# Redesigning a minibinder for a Sphaerotilaceae nucleotidyltransferase domain-containing protein

Target sequence: MTAPADEAALAARLSIEPHHLALVRQILARLLPEREVWAFGSRAGGGAHPPKPWSDLDLAVIGAHALTLDEQAALAEAFSESDLPWRVDVVDWATLDEAFRARIAAARLLVLSGSQRSGSR

Starting binder: SRRSRYRRYFRYLIELAARYLDAGKLPKGSDDKLRYEYKKKQFEKNLEQFKKISDPKTVEKFFKEIFKRLR

The two are predicted to dock like this:
């Protein structure tokens, strides 16, 4: 059992409901099908304080290439239109300076693996 | 469609601007500073791209809306 058990375990670590994590993963996989995504910030243990129920879910989209305006806008729209009870804040790893990258890497959780899903048929 | 893409860009940039401009009211913690600098850089980068692909009247409407929303 990989997906449901992994989902429940990760949701617990992030202090969110499994159903909400599933929705986050669904949006990310649809809009960024090849990108690895990490959670960071208070929900990933990256702060002095535990997360509050309303704390943002902070996500970093990993990769060498920057997100386009279209990708960033589509993500913001999809999360804004979702029924998630907290905000999703997405940062583009490719554009981050060394200090921010180090902060993220020090306390991160894998949310979505970067499997190839492009049309290789 | 092109029109729904522009509406999406418009909305995203307004939201990004609102968070960036409101950041001056946040505590000056190290995490808040890194997030502020990221949002500022992203807003500046994406605004430049938006201006390149948009006619001057669309850009003018964006700036009028941003002042209205940040009142």
């Amino acid at each position: 059992m990989t997906a449901p058990a992994d989902e429940a375990a990760l949701a617990a670590r992030l202090s969110i409901e499994p159903h909400h994590l599933a929705l986050v993963r669904q949006i990310l996989a649809r809009l960024l099908p090849e990108r690895e995504v990490w959670a960071f910030g208070s929900r990933a243990g990256g702060g002095a304080h535990p997360p509050k129920p309303w704390s943002d879910l902070d996500l970093a989209v990993i990769g060498a290439h920057a997100l386009t305006l279209d990708e960033q806008a589509a993500l913001a729209e999809a999360f804004s239109e979702s029924d998630l009870p907290w905000r999703v804040d997405v940062v583009d790893w490719a554009t981050l300076d060394e200090a921010f990258r180090a902060r993220i890497a020090a306390a991160r959780l894998l949310v979505l693996s970067g499997s190839q899903r492009s049309g290789s048929r | 469609s092109r029109r729904s893409r522009y509406r999406r860009y418009f909305r995203y940039l307004i939201e990004l601007a609102a968070r960036y401009l409101d950041a001056g009211k946040l505590p000056k913690g190290s995490d808040d500073k890194l997030r502020y600098e990221y949002k500022k850089k992203q807003f500046e980068k994406n605004l430049e791209q938006f201006k390149k692909i948009s006619d001057p009247k669309t850009v003018e409407k964006f700036f009028k809306e941003i002042f209205k929303r940040l009142r």

All structures and binding outcomes here are computational predictions, and none has been measured.

## Arg8Phe, Arg11Gln and Lys39Arg

This variant came out behind the starting design in the prediction. On the binder's first helix, Arg8 and Arg11 had formed salt bridges with target Glu77, which neither neutral replacement could do. Phe8 lay against target Ala76, Glu77 and Ser80, and the binder shifted. On the second helix, Arg39 preserved the bridge to target Asp89.

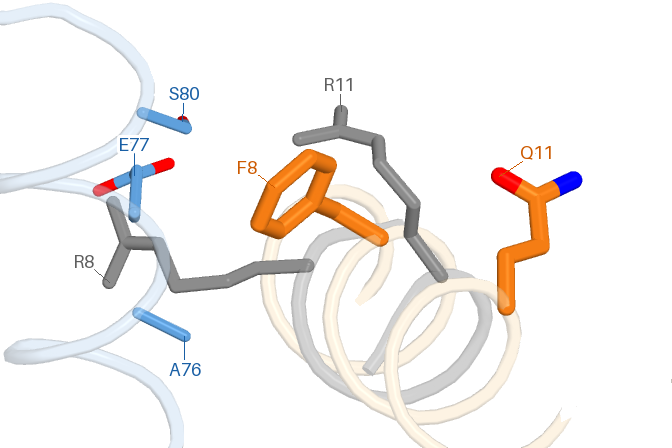
Arg8Phe and Arg11Gln near target Ala76, Glu77 and Ser80, with the old binder overlaid on the new pose (old side chains gray, new orange, target blue). Throughout, dashed lines are the polar contacts of just the one model drawn; the description keeps to bonds found in a majority of the models.

## Ser30Arg, Leu34Ser and Gln42Leu

These second-helix swaps were expected to reduce affinity sharply. Binder Leu34 had nestled against target Ala99, Phe100 and Arg103; the smaller serine kept Phe100 and hydrogen-bonded to Arg103, but offered less nonpolar surface. The other swaps removed hydrogen bonds from binder Ser30 to target Arg103 and from binder Gln42 to target Thr95.

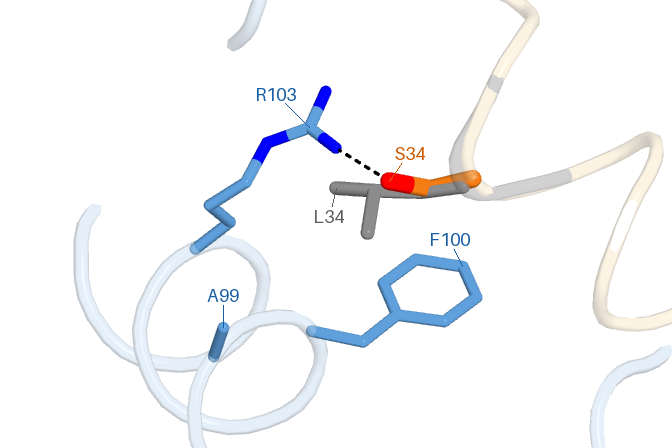
Leu34Ser beside target Ala99, Phe100 and Arg103.

## Arg5Tyr, Tyr9Arg and Tyr12Gln

By the score, this combination was far inferior, and the binder could not be placed reliably. Its Tyr9 and Tyr12 had together covered Leu69, Ala73 and Ala76 on a target helix. Removing both rings from that nonpolar patch may explain the drop.

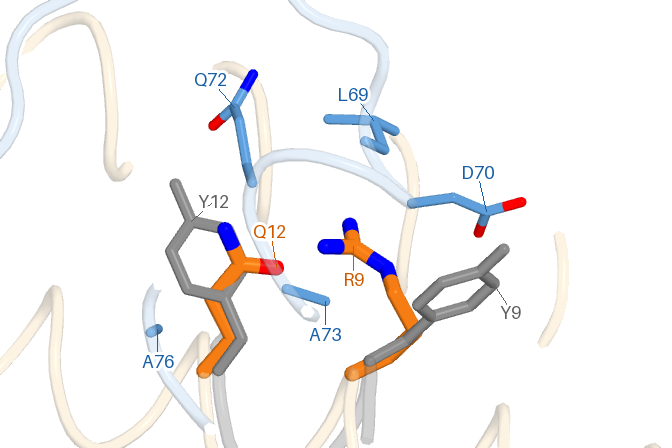
Tyr12Gln and Tyr9Arg with target Leu69, Asp70, Gln72, Ala73 and Ala76.

## Tyr12Trp, Leu34Ile and Gln49Ile

The prediction put this variant far behind the starting design. Binder positions 12 and 49 both lost target Leu69, Ile34 lost target Ala99, and the hydrogen bonds to target Thr95 disappeared. Shape seemed to matter more than added hydrophobicity.

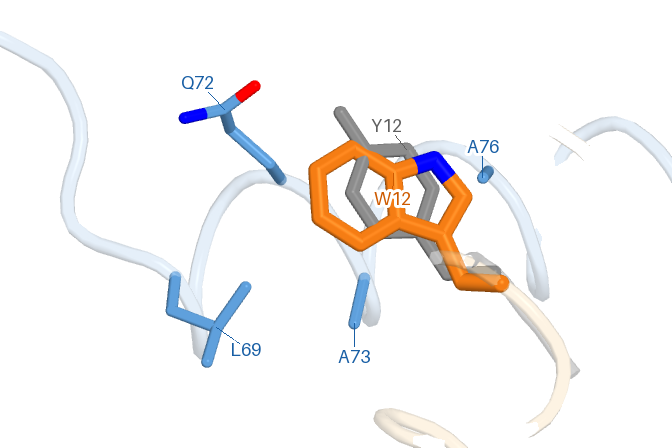
Tyr12Trp beside target Leu69, Gln72, Ala73 and Ala76.

## Tyr12Gln, Arg35Lys and Lys45Arg

Predicted affinity fell with these swaps. Binder Gln12 retained only target Ala73 from the tyrosine's broad footprint. On the second helix, Lys35 gave up target Phe40 but added a salt bridge to target Asp56, while Arg45 reached target Thr95. Those gains apparently could not offset the lost packing and lost hydrogen bonds to Thr95.

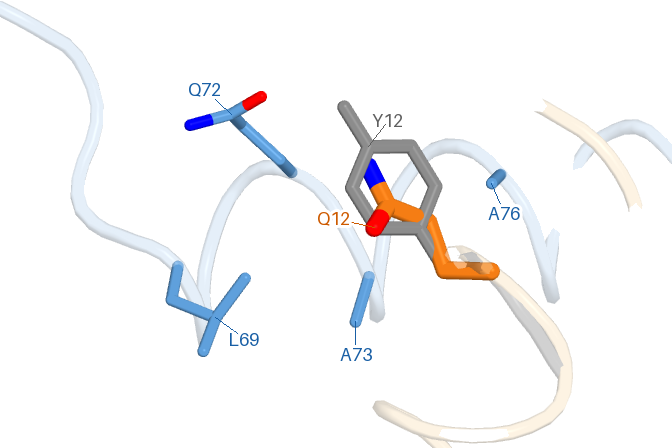
Tyr12Gln with target Leu69, Gln72, Ala73 and Ala76.

## Arg8Tyr, Arg19Lys and Asn46Met

This set was inferior to the starting design by the score. As before, a ring at binder position 8 came with a shifted pose and loss of the salt bridges to target Glu77. Binder Lys19 found target Asp56, but Met46 could not reproduce the asparagine's hydrogen bond to target Gln72.

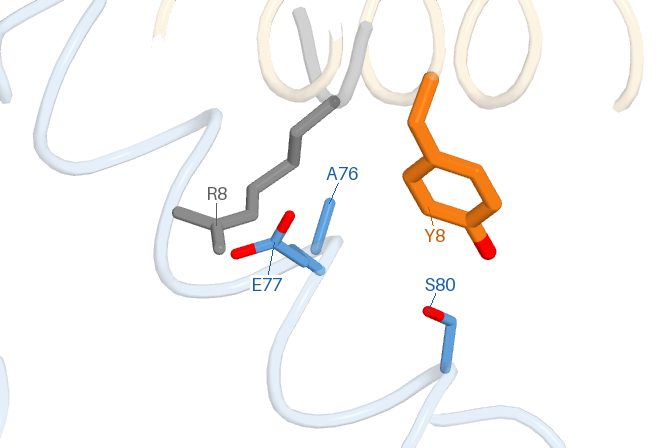
Arg8Tyr near target Ala76, Glu77 and Ser80, with the old binder overlaid on the new pose.

## Glu15Pro, Ser30Ala and Gln42Asn

A large loss of affinity was predicted, with no dependable binding arrangement. The original binder residues had made polar contacts with target Arg87, Arg103 and Thr95, respectively. Proline, which cannot donate a backbone hydrogen bond, may also have disturbed the first helix.

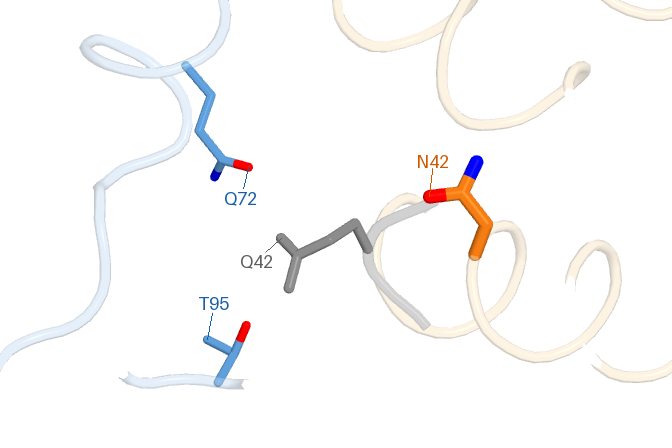
Gln42Asn near target Gln72 and Thr95, with the variant overlaid on the earlier pose.

## Tyr9Asn, Tyr12Phe and Asp22Glu

This variant came out ahead in the prediction and became the current lead. Binder Phe12 lost the hydroxyl's hydrogen bond to target Gln72 yet still covered target Leu69, Gln72, Ala73 and Ala76, suggesting that the ring was the useful part. Binder Asn9 kept both the contact with Leu69 and the hydrogen bond to target Asp70, while Glu22 had no consistent partner. These contacts do not readily explain the gain.

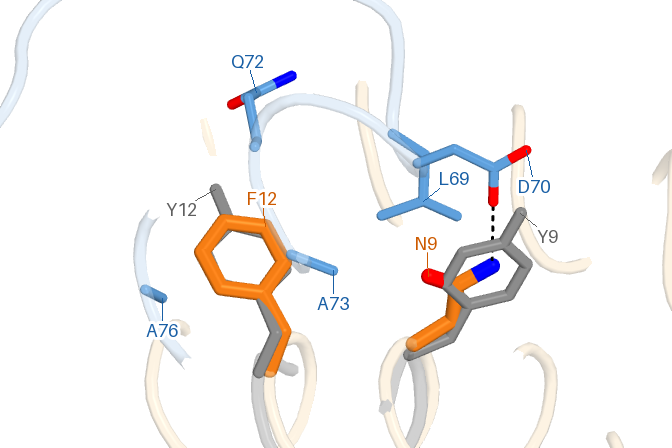
Tyr12Phe and Tyr9Asn with target Leu69, Asp70, Gln72, Ala73 and Ala76.

## Ser30Pro, Asp32Gly and Leu34Asp

Together, these swaps were expected to enhance affinity, and all were carried forward. Binder Asp34 lost the leucine's contact with target Ala99 but stayed against target Phe100, and it took over the salt bridge to target Arg103 from binder Asp31. That pairing may have outweighed repulsion from nearby target Asp97. Binder Pro30 only grazed Arg103, and Gly32 made no lasting contact.

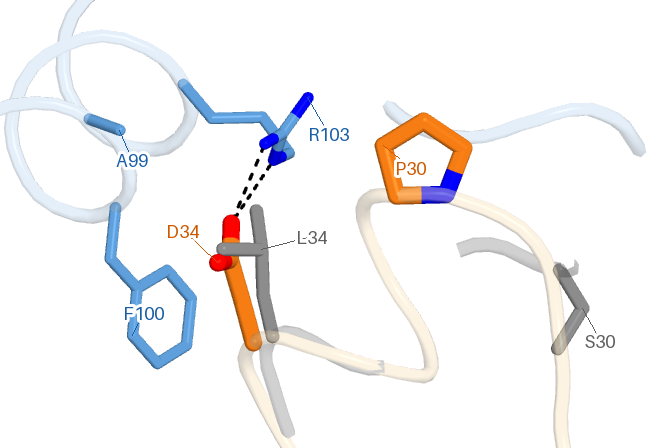
Leu34Asp and Ser30Pro beside target Ala99, Phe100 and Arg103.

## Glu15Leu, Glu44Tyr and Ser54Ala

Superior by the score, this variant became the current lead. None of the replaced residues had been in steady contact in the previous lead. Binder Leu15 now brushed target Ala76, while Tyr44 and the loop residue Ala54 stayed uninvolved. Elsewhere, binder Phe50 settled against target Leu69, so the benefit may have been indirect.

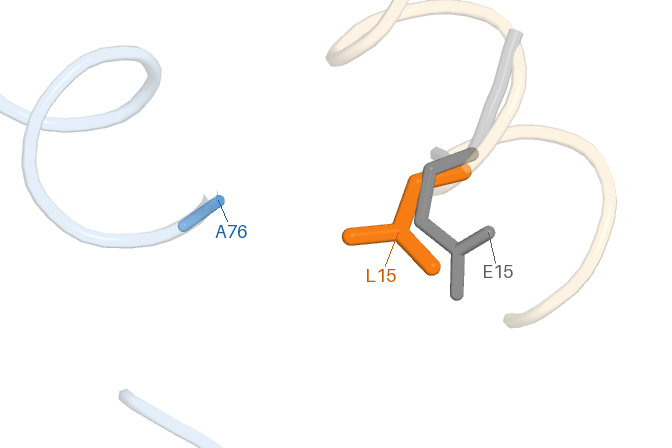
Glu15Leu beside target Ala76.

## Arg8Gln, Arg11Gln and Asp31Tyr

The prediction placed this combination behind the current lead. Binder Gln8 kept the arginine's packing and hydrogen-bonded to target Glu77, while Tyr31 extended onto target Phe40, Gly41 and Gly46. Removing positive charge near Glu77 may have cost more than these contacts gained, although neither arginine formed a steady salt bridge in the current lead.

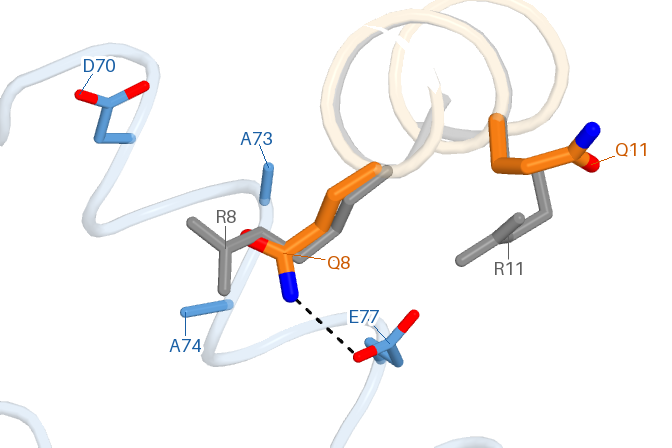
Arg8Gln and Arg11Gln with target Asp70, Ala73, Ala74 and Glu77.

## Tyr38Phe, Lys41Gln and Phe50Met

These second-helix swaps were expected to reduce affinity. Binder Phe38 still lay against target Val91, Leu96 and Phe100, and Met50 still met target Leu69. The likelier cost was the loss of hydrogen bonds to the target backbone, from binder Tyr38 to Asp92 and from binder Lys41 to Thr95.

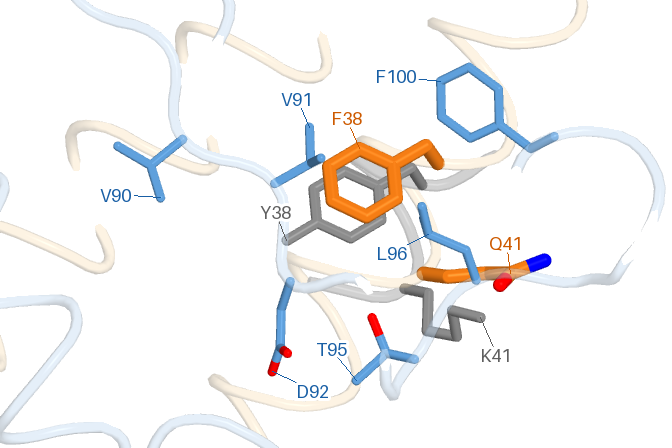
Tyr38Phe and Lys41Gln among target Val90, Val91, Asp92, Thr95, Leu96 and Phe100.

## Arg5Phe, Asn46Gln and Phe50Asn

This variant fell far behind in the prediction, and its position on the target was uncertain. Binder Arg5 had formed a salt bridge with target Asp70, while Asn46 and Phe50 had rested on target Leu69. Removing a complementary charge and making a nonpolar contact polar could both have hurt.

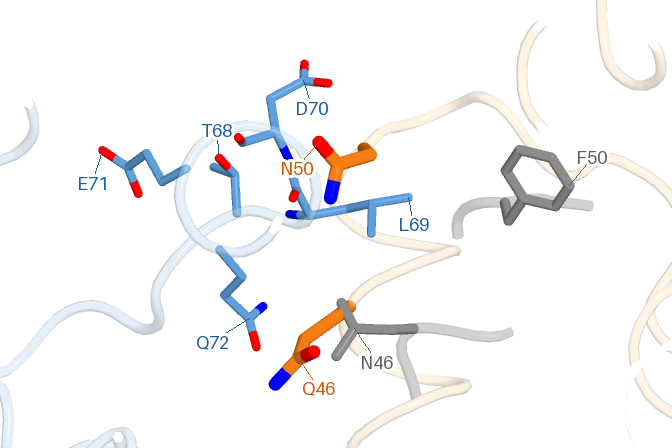
Asn46Gln and Phe50Asn near target Thr68 through Gln72, with the variant overlaid on the earlier pose.

## Phe12Tyr, Asp34Leu and Lys41Asn

Predicted affinity dropped steeply, and no trustworthy pose emerged. Although binder positions 12 and 34 simply regained their starting residues, leucine could not sustain the salt bridge to target Arg103. The shorter Asn41 may also have been unable to reach target Thr95.

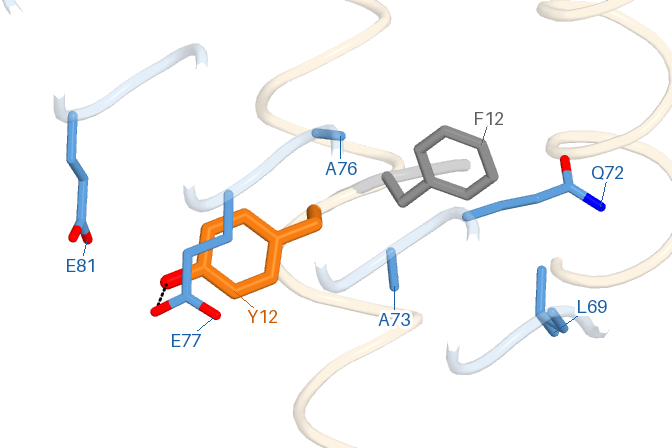
Phe12Tyr with target Leu69, Gln72, Ala73, Ala76, Glu77 and Glu81.

## Phe12Asn, Arg35His and Lys39Arg

By the score, this set was far inferior to the current lead. Small, polar Asn12 lost the ring's contacts with target Leu69 and Gln72. Binder His35 touched target Phe100 but gave up the salt bridge to target Asp58, as expected for a shorter, mostly neutral side chain. Binder Arg39 remained paired with target Asp89.

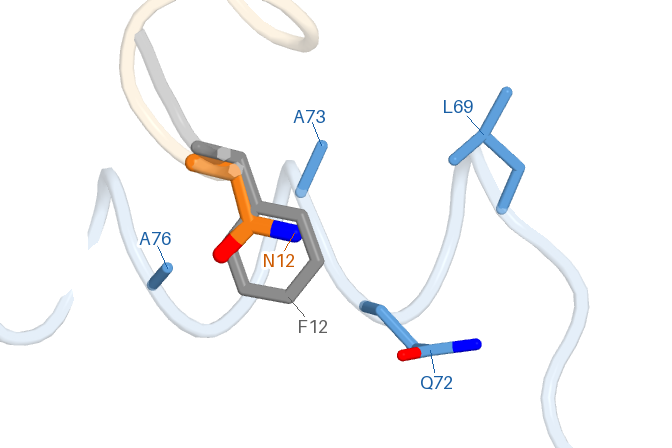
Phe12Asn beside target Leu69, Gln72, Ala73 and Ala76.

## Ser4Ala, Asn9Tyr and Phe12Tyr

These first-helix swaps came out behind in the prediction. Binder Ala4, like the serine, had no regular partner. The restored Tyr9 regained target Ala73, and Tyr12 its hydrogen bond to target Gln72. However, binder Arg5 lost its bridge to target Asp70 and binder Phe50 left target Leu69, suggesting that the larger side chains came at their neighbors' expense.

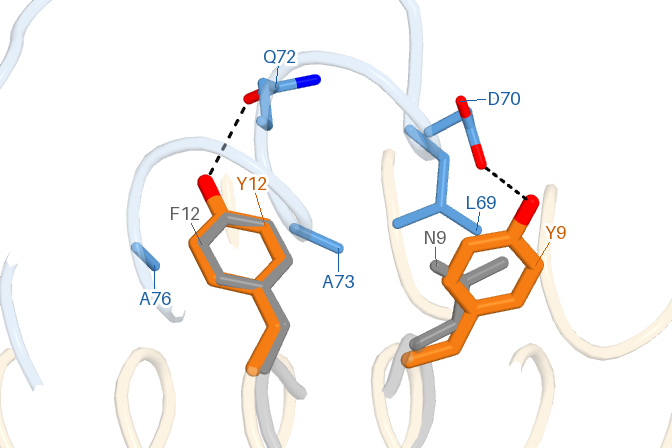
Phe12Tyr and Asn9Tyr with target Leu69, Asp70, Gln72, Ala73 and Ala76.

## Phe12Leu, Arg35His and Lys41Ser

This combination was expected to reduce affinity greatly. Binder Leu12 lost target Leu69 and Ala76, suggesting that nonpolar character alone could not replace the ring. His35 again lacked the bridge to target Asp58, and Ser41 lost the hydrogen bond to target Thr95. New salt bridges elsewhere did not make up the difference.

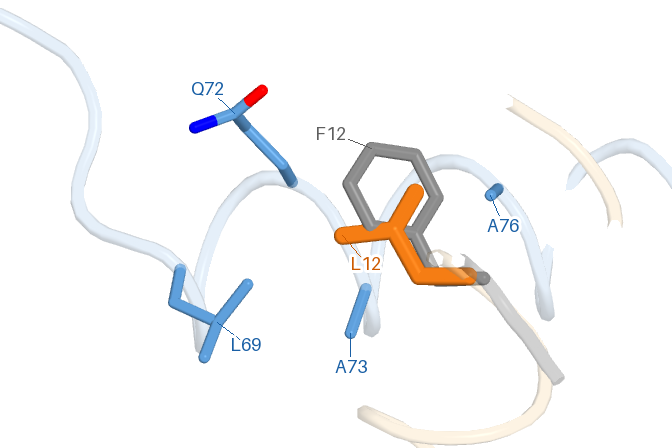
Phe12Leu beside target Leu69, Gln72, Ala73 and Ala76.

## The final design

The best design combined Tyr9Asn, Tyr12Phe, Glu15Leu, Asp22Glu, Ser30Pro, Asp32Gly, Leu34Asp, Glu44Tyr and Ser54Ala. It came out far ahead of the start in the prediction, with a confidently modelled interface in which binder Glu22 now formed a salt bridge with target Arg87.

Final sequence: SRRSRYRRNFRFLILLAARYLEAGKLPKGPDGKDRYEYKKKQFYKNLEQFKKIADPKTVEKFFKEIFKRLR

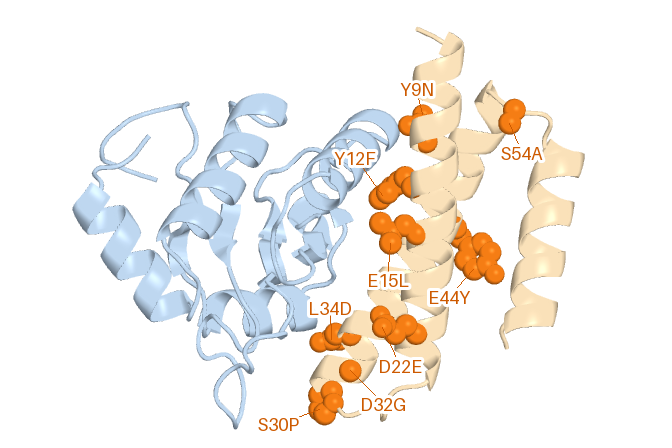
The final complex, with the target pale blue, the binder pale orange and side chains changed from the start as orange spheres.

## What this target wants from a binder

Because the swaps came in groups, preferences at single positions are inferences.

Along the target helix from Leu69 to Glu77, the predictions favor phenylalanine at binder position 12, supported by Asn9, Asn46, Gln49 and Phe50 around target Leu69. Arginines at binder positions 5, 8 and 11 appear to suit the helix's acidic Asp70 and Glu77.

On the binder's second helix, they favor Tyr38, whose ring meets a nonpolar patch while its hydroxyl reaches the target backbone, and Lys41 for the backbone of target Thr95. They also favor complementary charges: binder Asp34 opposite target Arg103, Arg35 opposite target Asp58, and Lys39 opposite target Asp89.

The predictions argue against rings at binder position 8, smaller or bulkier replacements for Phe12, proline at 15, histidine at 35 and shorter side chains at 41. Extra contacts seldom helped when these established ones were lost.